Target, thioredoxin domain-containing protein from Elysia (possibly a single domain of it): MPGYVLAALAPWLKSLAALSTATLHRGWGENIEWHSFNDAMKKAASENKHIMVIIHVMTCPACISNKYWFSRSKAIAELSQHFVMVNAQPSEIPRVIKELAPDGHYVPRILFMTPNGRVLRGVGTGHPEYNYVYMDEHQLVRNMKNLATRGAR

Starting nanobody, numbered sequentially along its chain: QVQLVESGGGLVQPGGSLRLSCAASGFTISSYDMGWYRQAPGKQRELVARFSSSGSTDYADSVKGRFTISGDNAKNTVYLQMNSLKPEDTAVYYCNAQRTPKILGGIVIDYWGQGTQVTVSS

A model of the two together, with the target as the first chain:
């Protein structure tokens, strides 16, 4: 969003826009453009961008720890421009997309998808049971850089 | 291959009763916190009833005294007995199984069923 339309709107419209924006970031970073899962699928296809999907639960301790370092990372925020960024709770993910739980239904999971919606199962941490749980930004930034430079083929 | 399958939904008159079932496979229900959630059109999914693995129960204020969660370990099934149903109870009802192992900073294992529709006609 170009971002300055809010200043021209009636006060109640600004309040609605602010609430919508606040609910989308959910503590994962106010400086990142977040999309709903359904909007992200359309945007990624049209712009030929990878999708990063964070699946989380608001009260999950590991999710809270992830938010802390994720939201404070300038590298993640800068790299996010090469992706369509999504954070979603499990109930917000369409049930037909079983590929978003390749090694189990745990949170947090950070997954990458091609613009046509294929999950990149090989992009993770290498953990034998919980491949999509990141403990800090270093490996995540590395994976984002690799995908950003590789393009969305 | 964990699976939760809800059943027992349907159309019922106000004041009526329904019993929902959630059959679990791939894990033992006694090792998980089991719960029922519901979602009406245009609303967020909300907790209805929860039964912890330690034996405690928790109910939404709107259903206390009318709904009862219970489990049958032998059938690996969780139930929601719904009495004195109101039009406001109309929603899709979802079974949830959750466990929080203390690994990797406290991940949460979280399974959901497909849902079963409950409609209370006015």
């Amino acid at each position: 969003m170009p971002g300055y339309v809010l200043a021209a709107l009636a006060p109640w419209l600004k309040s609605l826009a602010a609430l919508s924006t606040a609910t989308l970031h959910r503590g994962w970073g106010e400086n990142i453009e977040w999309h709903s899962f359904n909007d992200a699928m359309k945007k990624a296809a049209s712009e030929n961008k990878h999708i990063m999907v964070i699946i989380h639960v608001m009260t999950c301790p590991a999710c809270i720890s992830n938010k802390y370092w994720f939201s404070r990372s300038k590298a993640i925020a800068e790299l996010s421009q090469h992706f369509v960024m999504v954070n979603a709770q499990p109930s917000e993910i369409p049930r037909v997309i079983k590929e978003l739980a390749p090694d189990g239904h745990y949170v947090p999971r950070i997954l990458f998808m091609t613009p046509n919606g294929r999950v990149l199962r090989g992009v993770g941490t290498g953990h034998p049971e919980y491949n999509y749980v990141y403990m800090d930004e270093h490996q995540l930034v590395r994976n984002m850089k690799n995908l950003a430079t590789r393009g969305a083929r | 291959q964990v699976q939760l399958v809800e059943s027992g939904g349907g159309l019922v008159q106000p004041g009526g009763s329904l019993r929902l079932s959630c059959a679990a496979s791939g894990f033992t229900i006694s090792s998980y916190d089991m719960g029922w959630y519901r979602q009406a059109p245009g609303k967020q999914r909300e907790l209805v009833a929860r039964f912890s693995s330690s034996g405690s129960t928790d109910y939404a204020d709107s259903v206390k005294g009318r709904f009862t969660i219970s489990g049958d370990n032998a059938k690996n099934t969780v139930y929601l007995q719904m009495n004195s149903l109101k039009p406001e109870d109309t929603a899709v009802y979802y079974c949830n199984a959750q466990r929080t192992p203390k690994i990797l900073g406290g991940i949460v294992i979280d399974y959901w069923g497909q849902g079963t529709q409950v409609t209370v006609s006015s």

All structures and binding changes described here were predicted by computer, and none was measured experimentally.

## Trial 1

L104F/G105R/I107L/Y111D, all in the binder's CDR3, sharply lowered predicted affinity relative to the starting design. Originally, L104 lay against target H127, Y130, V133 and M135, and I107 shared target Y130 and V133. G105 made a backbone hydrogen bond with target A62, while Y111 rested on target H105. The variant could not be placed reliably, so the loss could not be traced to one edit. The starting design remained the running best.

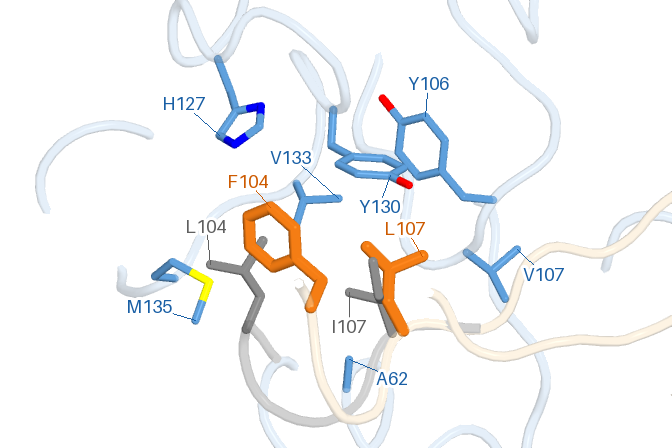
I107L and L104F near target Y130, V133 and M135, with old side chains gray, new ones orange and target residues blue. These views use one predicted model apiece and draw its polar contacts as dashes; the discussion ignores those that don't recur across predictions.

## Trial 2

Predicted affinity also fell steeply with L104N/G105Y/I109R/D110N, and the edits were dropped. Binder I109 had only grazed the target, while D110 had bonded through its backbone to target H105. Putting polar asparagine on the largely hydrophobic patch under L104 may have been costly, but no dependable pose emerged and none of the edits was isolated.

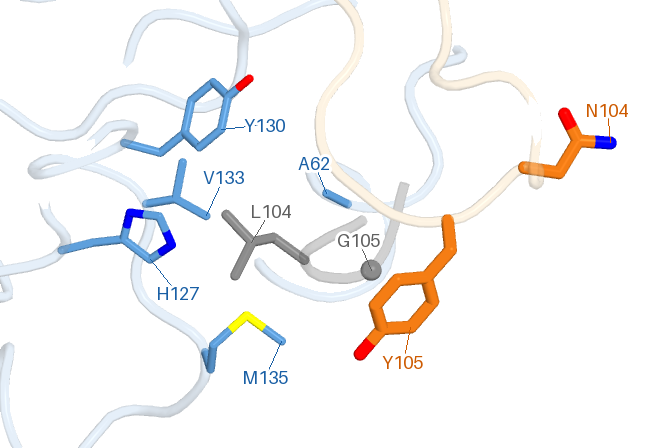
L104N and G105Y laid onto the earlier pose, near target A62, H127, Y130, V133 and M135.

## Trial 3

D110Y raised predicted affinity and became the running best. The tyrosine kept the backbone hydrogen bond to target H105, packed against target P90, H105 and Y106, and hydrogen-bonded to target R109. A long aromatic side chain with a polar tip apparently suited this site better than the short aspartate. Elsewhere, binder T100 gained contact with target P61, and binder Y111 left target H105.

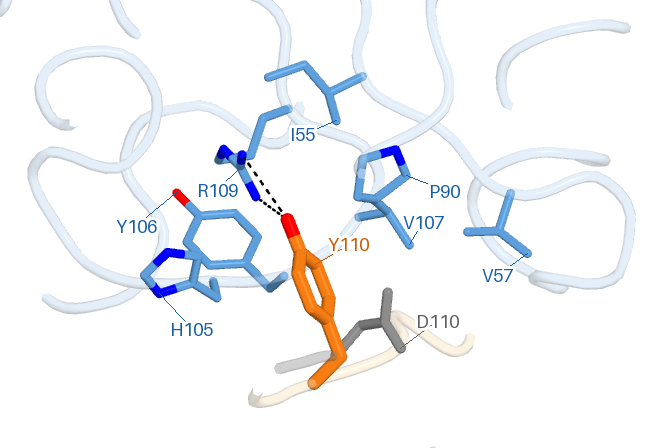
D110Y among target P90, H105, Y106 and R109.

## Trial 4

With G105A, predicted affinity fell, so glycine stayed. The backbone hydrogen bond to target A62 disappeared, leaving only a faint contact. Binder L104 lost target V133 and M135, and T100 lost target P61, although I107 and I109 gained some packing. Glycine permits backbone angles that other residues disfavor, which may explain why a single methyl group disturbed the loop.

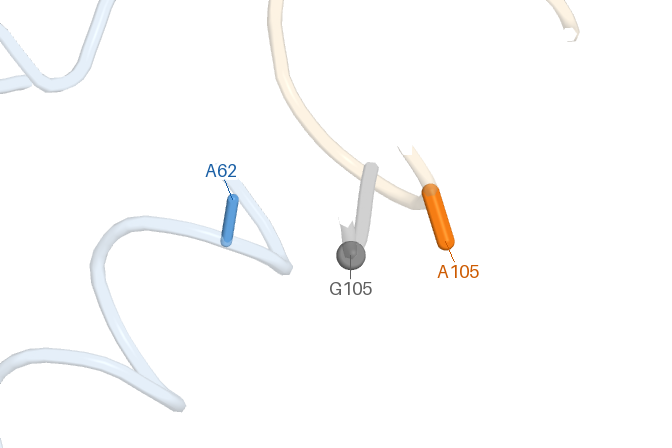
G105A beside target A62.

## Trial 5

T100I/L104I/G106I/I109L caused a large fall in predicted affinity and was not kept. Binder T100 had touched target P61, L104 had covered the patch around target Y130, and G106 had made a backbone hydrogen bond to target A62. The three new isoleucines, bulky and branched near the backbone, may have constrained the loop, but the pose was too uncertain to show this.

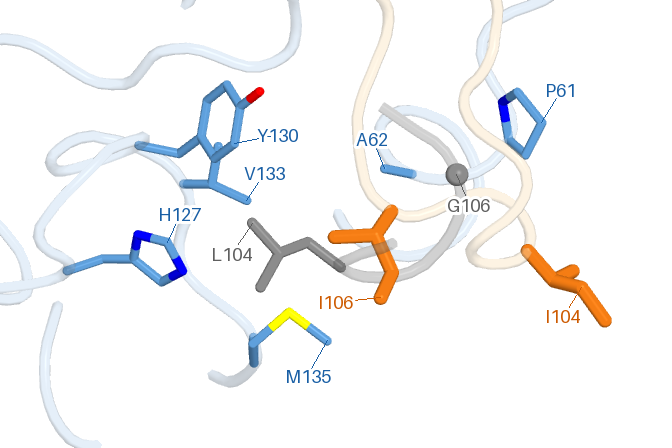
L104I and G106I laid onto the earlier pose, near target P61, A62 and Y130.

## Trial 6

I103F left predicted affinity about the same and was not adopted. Phenylalanine lay against target Y130, as isoleucine had, while neighboring binder L104 lost contact with target V133. Either hydrophobic side chain seemed adequate here.

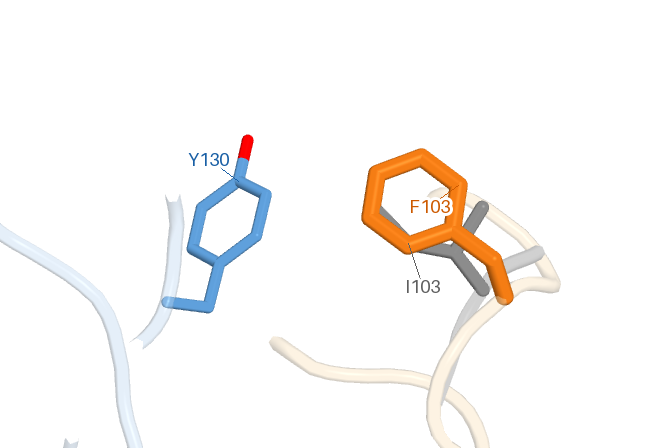
I103F against target Y130.

## Trial 7

Predicted affinity fell with G105L, and the running best was unchanged. Leucine packed on target Y130 and M135 but gave up the backbone bond to target A62. Binder K102 formed a salt bridge with target E129, and I107 and Y110 added packing. However, binder T100, I103 and L104 lost target P61, Y130 and H127, respectively. As with alanine, the new contacts apparently did not compensate for disturbing the loop.

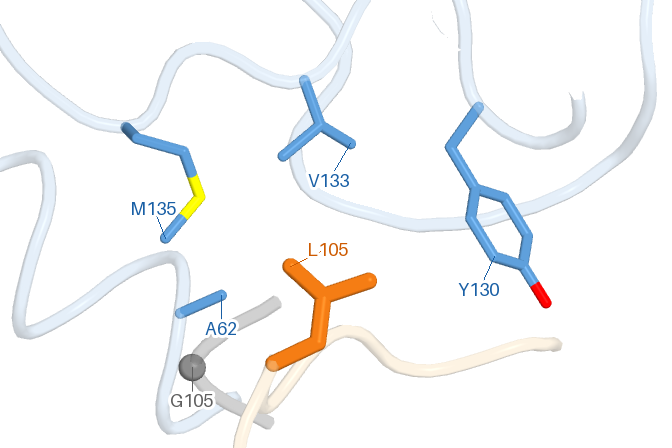
G105L near target A62, Y130, V133 and M135.

## Trial 8

P101L, also in CDR3, increased predicted affinity and joined D110Y in the running best. Proline had made no consistent target contact, and leucine only brushed target Y130. The gains appeared elsewhere, with binder I109, Y110 and framework W112 packing on target Y106, V107 and S91, respectively. Removing proline's backbone constraint may have let the loop settle more favorably.

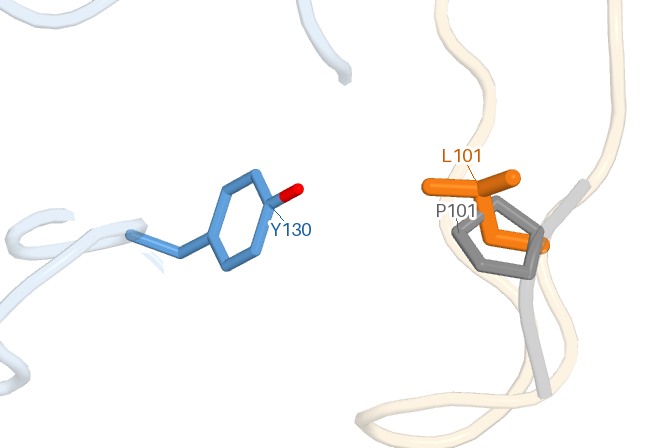
P101L near target Y130.

## Trial 9

K102D made no appreciable difference to predicted affinity and was set aside. Neither side chain steadily contacted the target, which probably explained why reversing the charge mattered little. Framework R45 packed on target R95 despite their like charges, and binder G113 hydrogen-bonded to that arginine. Meanwhile, binder I109 and Y110 lost target Y106 and V107, respectively.

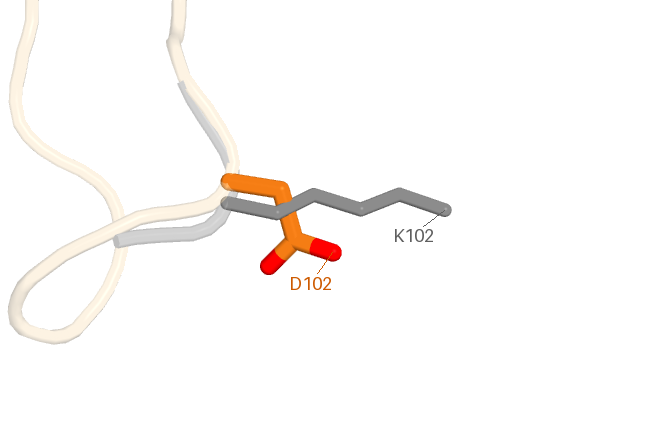
K102D, with no target residue close enough to be drawn.

## Trial 10

Y110G lowered predicted affinity, so tyrosine was retained. Glycine preserved the backbone bond to target H105 but lost the packing on target P90, H105, Y106 and V107 and the hydrogen bond to target R109. Binder I109 also left target Y106. The backbone bond alone apparently could not match the contribution of the whole tyrosine.

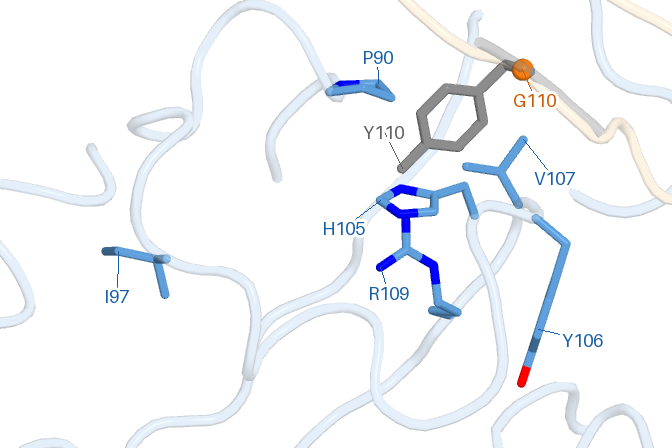
Y110G near target P90, H105, Y106, V107 and R109.

## Trial 11

Predicted affinity held steady with Q98M, which was not carried forward. Glutamine at this CDR3 position had no lasting target contact, and methionine barely reached target V57. Binder I109 lost its packing on target Y106, leaving little net change at the interface.

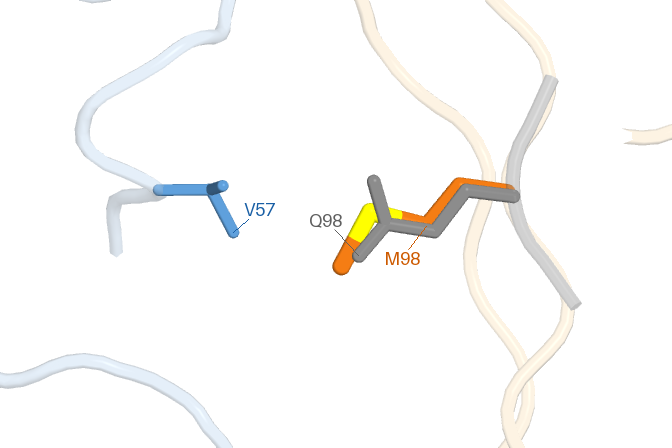
Q98M near target V57.

## Trial 12

S52L/Q98M/K102D/Y111M raised predicted affinity, and all four edits entered the running best. Binder M98 now packed on target V57, a suitable hydrophobic partner. Binder positions 52 (in CDR2), 102 and 111 had no steady target contact before or after. In the framework, Y37 and Q44 gained packing on target S91 and E92, respectively, and R45 hydrogen-bonded to the backbone of target P90. Binder I109 lost target Y106, and Y110 lost target V107.

Q98M and K102D had each been neutral alone. The gain could therefore have come from S52L, Y111M or a combination of edits, and the contacts did not distinguish these possibilities.

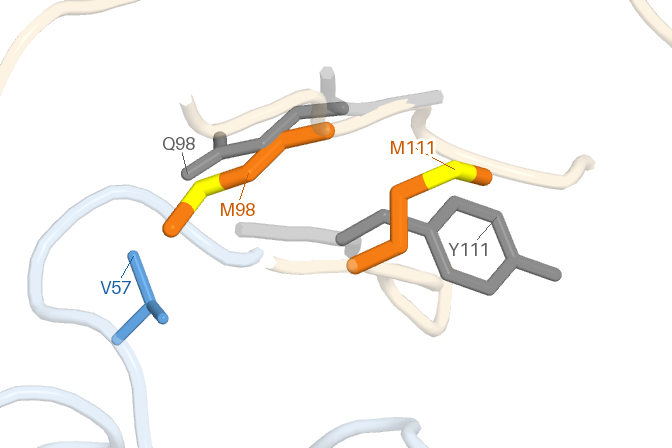
Q98M and Y111M, with target V57.

## Trial 13

V108I left predicted affinity essentially level, and valine stayed. Isoleucine kept the packing on target C60 and V107 and the backbone hydrogen bond to target V107, while also reaching target V57. The site seemed to have room for the extra carbon without rewarding it.

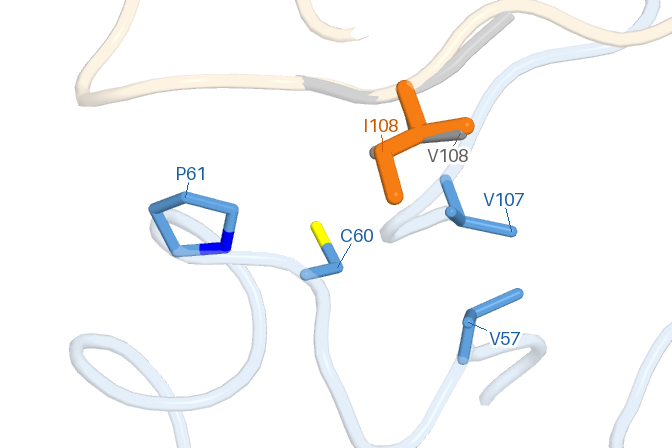
V108I among target V57, C60, P61 and V107.

## Trial 14

Predicted affinity dropped sharply with Y110W, which was discarded. Tryptophan kept tyrosine's packing partners and backbone bond and added target V107, but it lost the hydrogen bond to target R109. Framework R45 also lost its bonds to the backbone of target P90 and I93, and binder W112 left target P90. The larger ring may have displaced these neighbors while failing to supply a suitable polar partner for the target arginine.

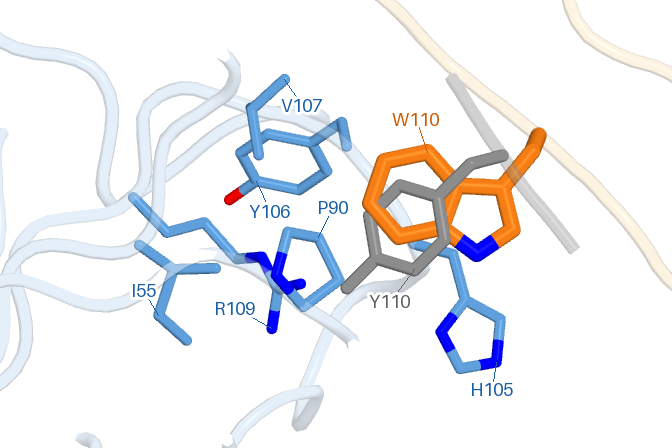
Y110W among target P90, H105, Y106, V107 and R109.

## Trial 15

L104F on its own barely altered predicted affinity and was not kept. Phenylalanine covered target H127, Y130, V133 and M135, just as leucine had. This tolerance suggested that L104F alone did not account for the loss in trial 1, although the background had since changed.

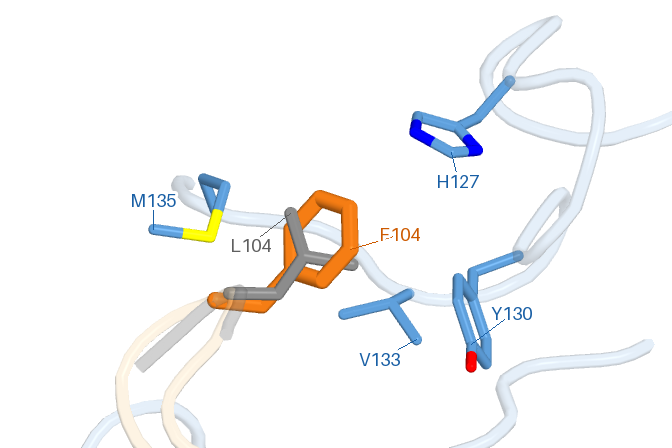
L104F against target H127, Y130, V133 and M135.

## Trial 16

Y110F produced a steep fall in predicted affinity, leaving the running best in place. The variant had no reliable pose, although it lacked only the hydroxyl, tyrosine's likely link to target R109. Both phenylalanine and tryptophan cost more than glycine had in an earlier background. One interpretation is that a bulky ring suited this site only when it also satisfied the target arginine.

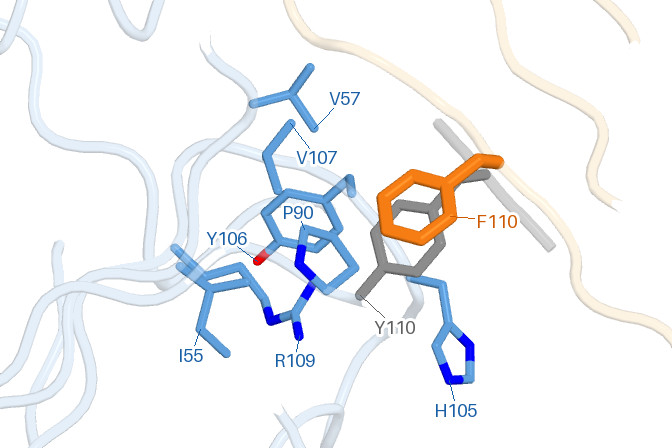
Y110F laid onto the earlier pose, near target P90, H105, Y106 and R109.

## Trial 17

L104Y/G105L/G106S/V108I greatly reduced predicted affinity and was not adopted. Binder Y104 kept leucine's contacts and added a hydrogen bond to target H127. L105 and S106 both retained backbone bonds to target A62, S106 packed on target P61, and I108 matched valine's contacts. With only the packing of binder T100 on target P61 lost, the contacts did not explain so large a fall. Strain from replacing both glycines was a possibility, since G105L alone had been unfavorable.

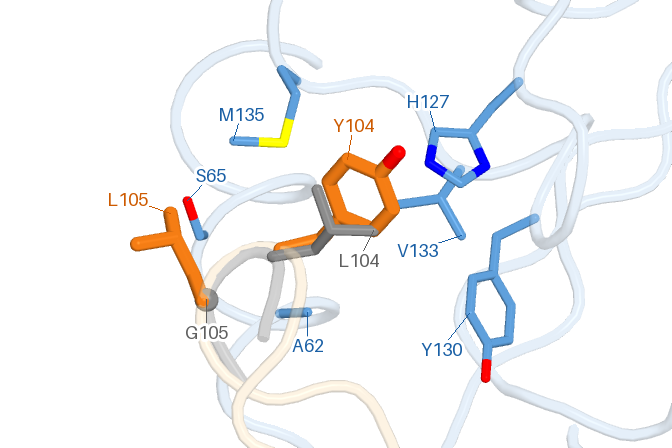
L104Y and G105L near target A62, H127, Y130 and M135, with the old binder laid onto the new pose.

## The best design

The design from trial 12 was the best overall, carrying S52L/Q98M/P101L/K102D/D110Y/Y111M. Its predicted affinity was far above that of the starting nanobody, and its interface was modelled with confidence.

Final sequence: QVQLVESGGGLVQPGGSLRLSCAASGFTISSYDMGWYRQAPGKQRELVARFLSSGSTDYADSVKGRFTISGDNAKNTVYLQMNSLKPEDTAVYYCNAMRTLDILGGIVIYMWGQGTQVTVSS

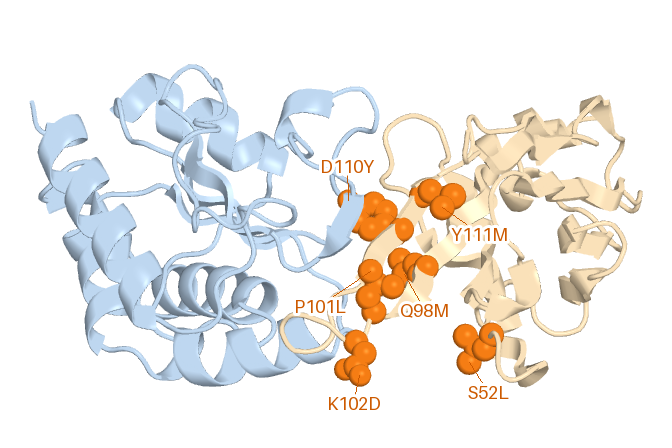
The final complex, with the target pale blue, the binder pale orange and side chains that differ from the start as orange spheres.

## What the predictions favor

The predictions favored a CDR3 anchored by backbone hydrogen bonds, from binder G105 and G106 to target A62, V108 to target V107, and Y110 to target H105. Tyrosine was preferred at binder position 110, where it combined packing on target P90, H105 and Y106 with a hydrogen bond to target R109. Glycine was preferred at binder position 105. G106 was replaced only alongside other edits, so the case for keeping it was less direct.

Hydrophobic side chains at binder positions 103, 104 and 107 covered the patch around target Y130, and valine at 108 sat against target C60 and V107. Phenylalanine at 103 or 104 and isoleucine at 108 were tolerated without benefit. Leucine was favored over proline at binder position 101, whereas the charge at 102 mattered little. Binder M98 and T100 added packing on target V57 and P61. Framework Y37, Q44, R45, Y94 and W112 to Q114 completed the interface along the target segment from P90 to R95, although none was varied.

The changes to avoid, according to the predictions, were adding a side chain at binder position 105, replacing Y110 (especially with phenylalanine or tryptophan), and altering several interface residues of CDR3 at once.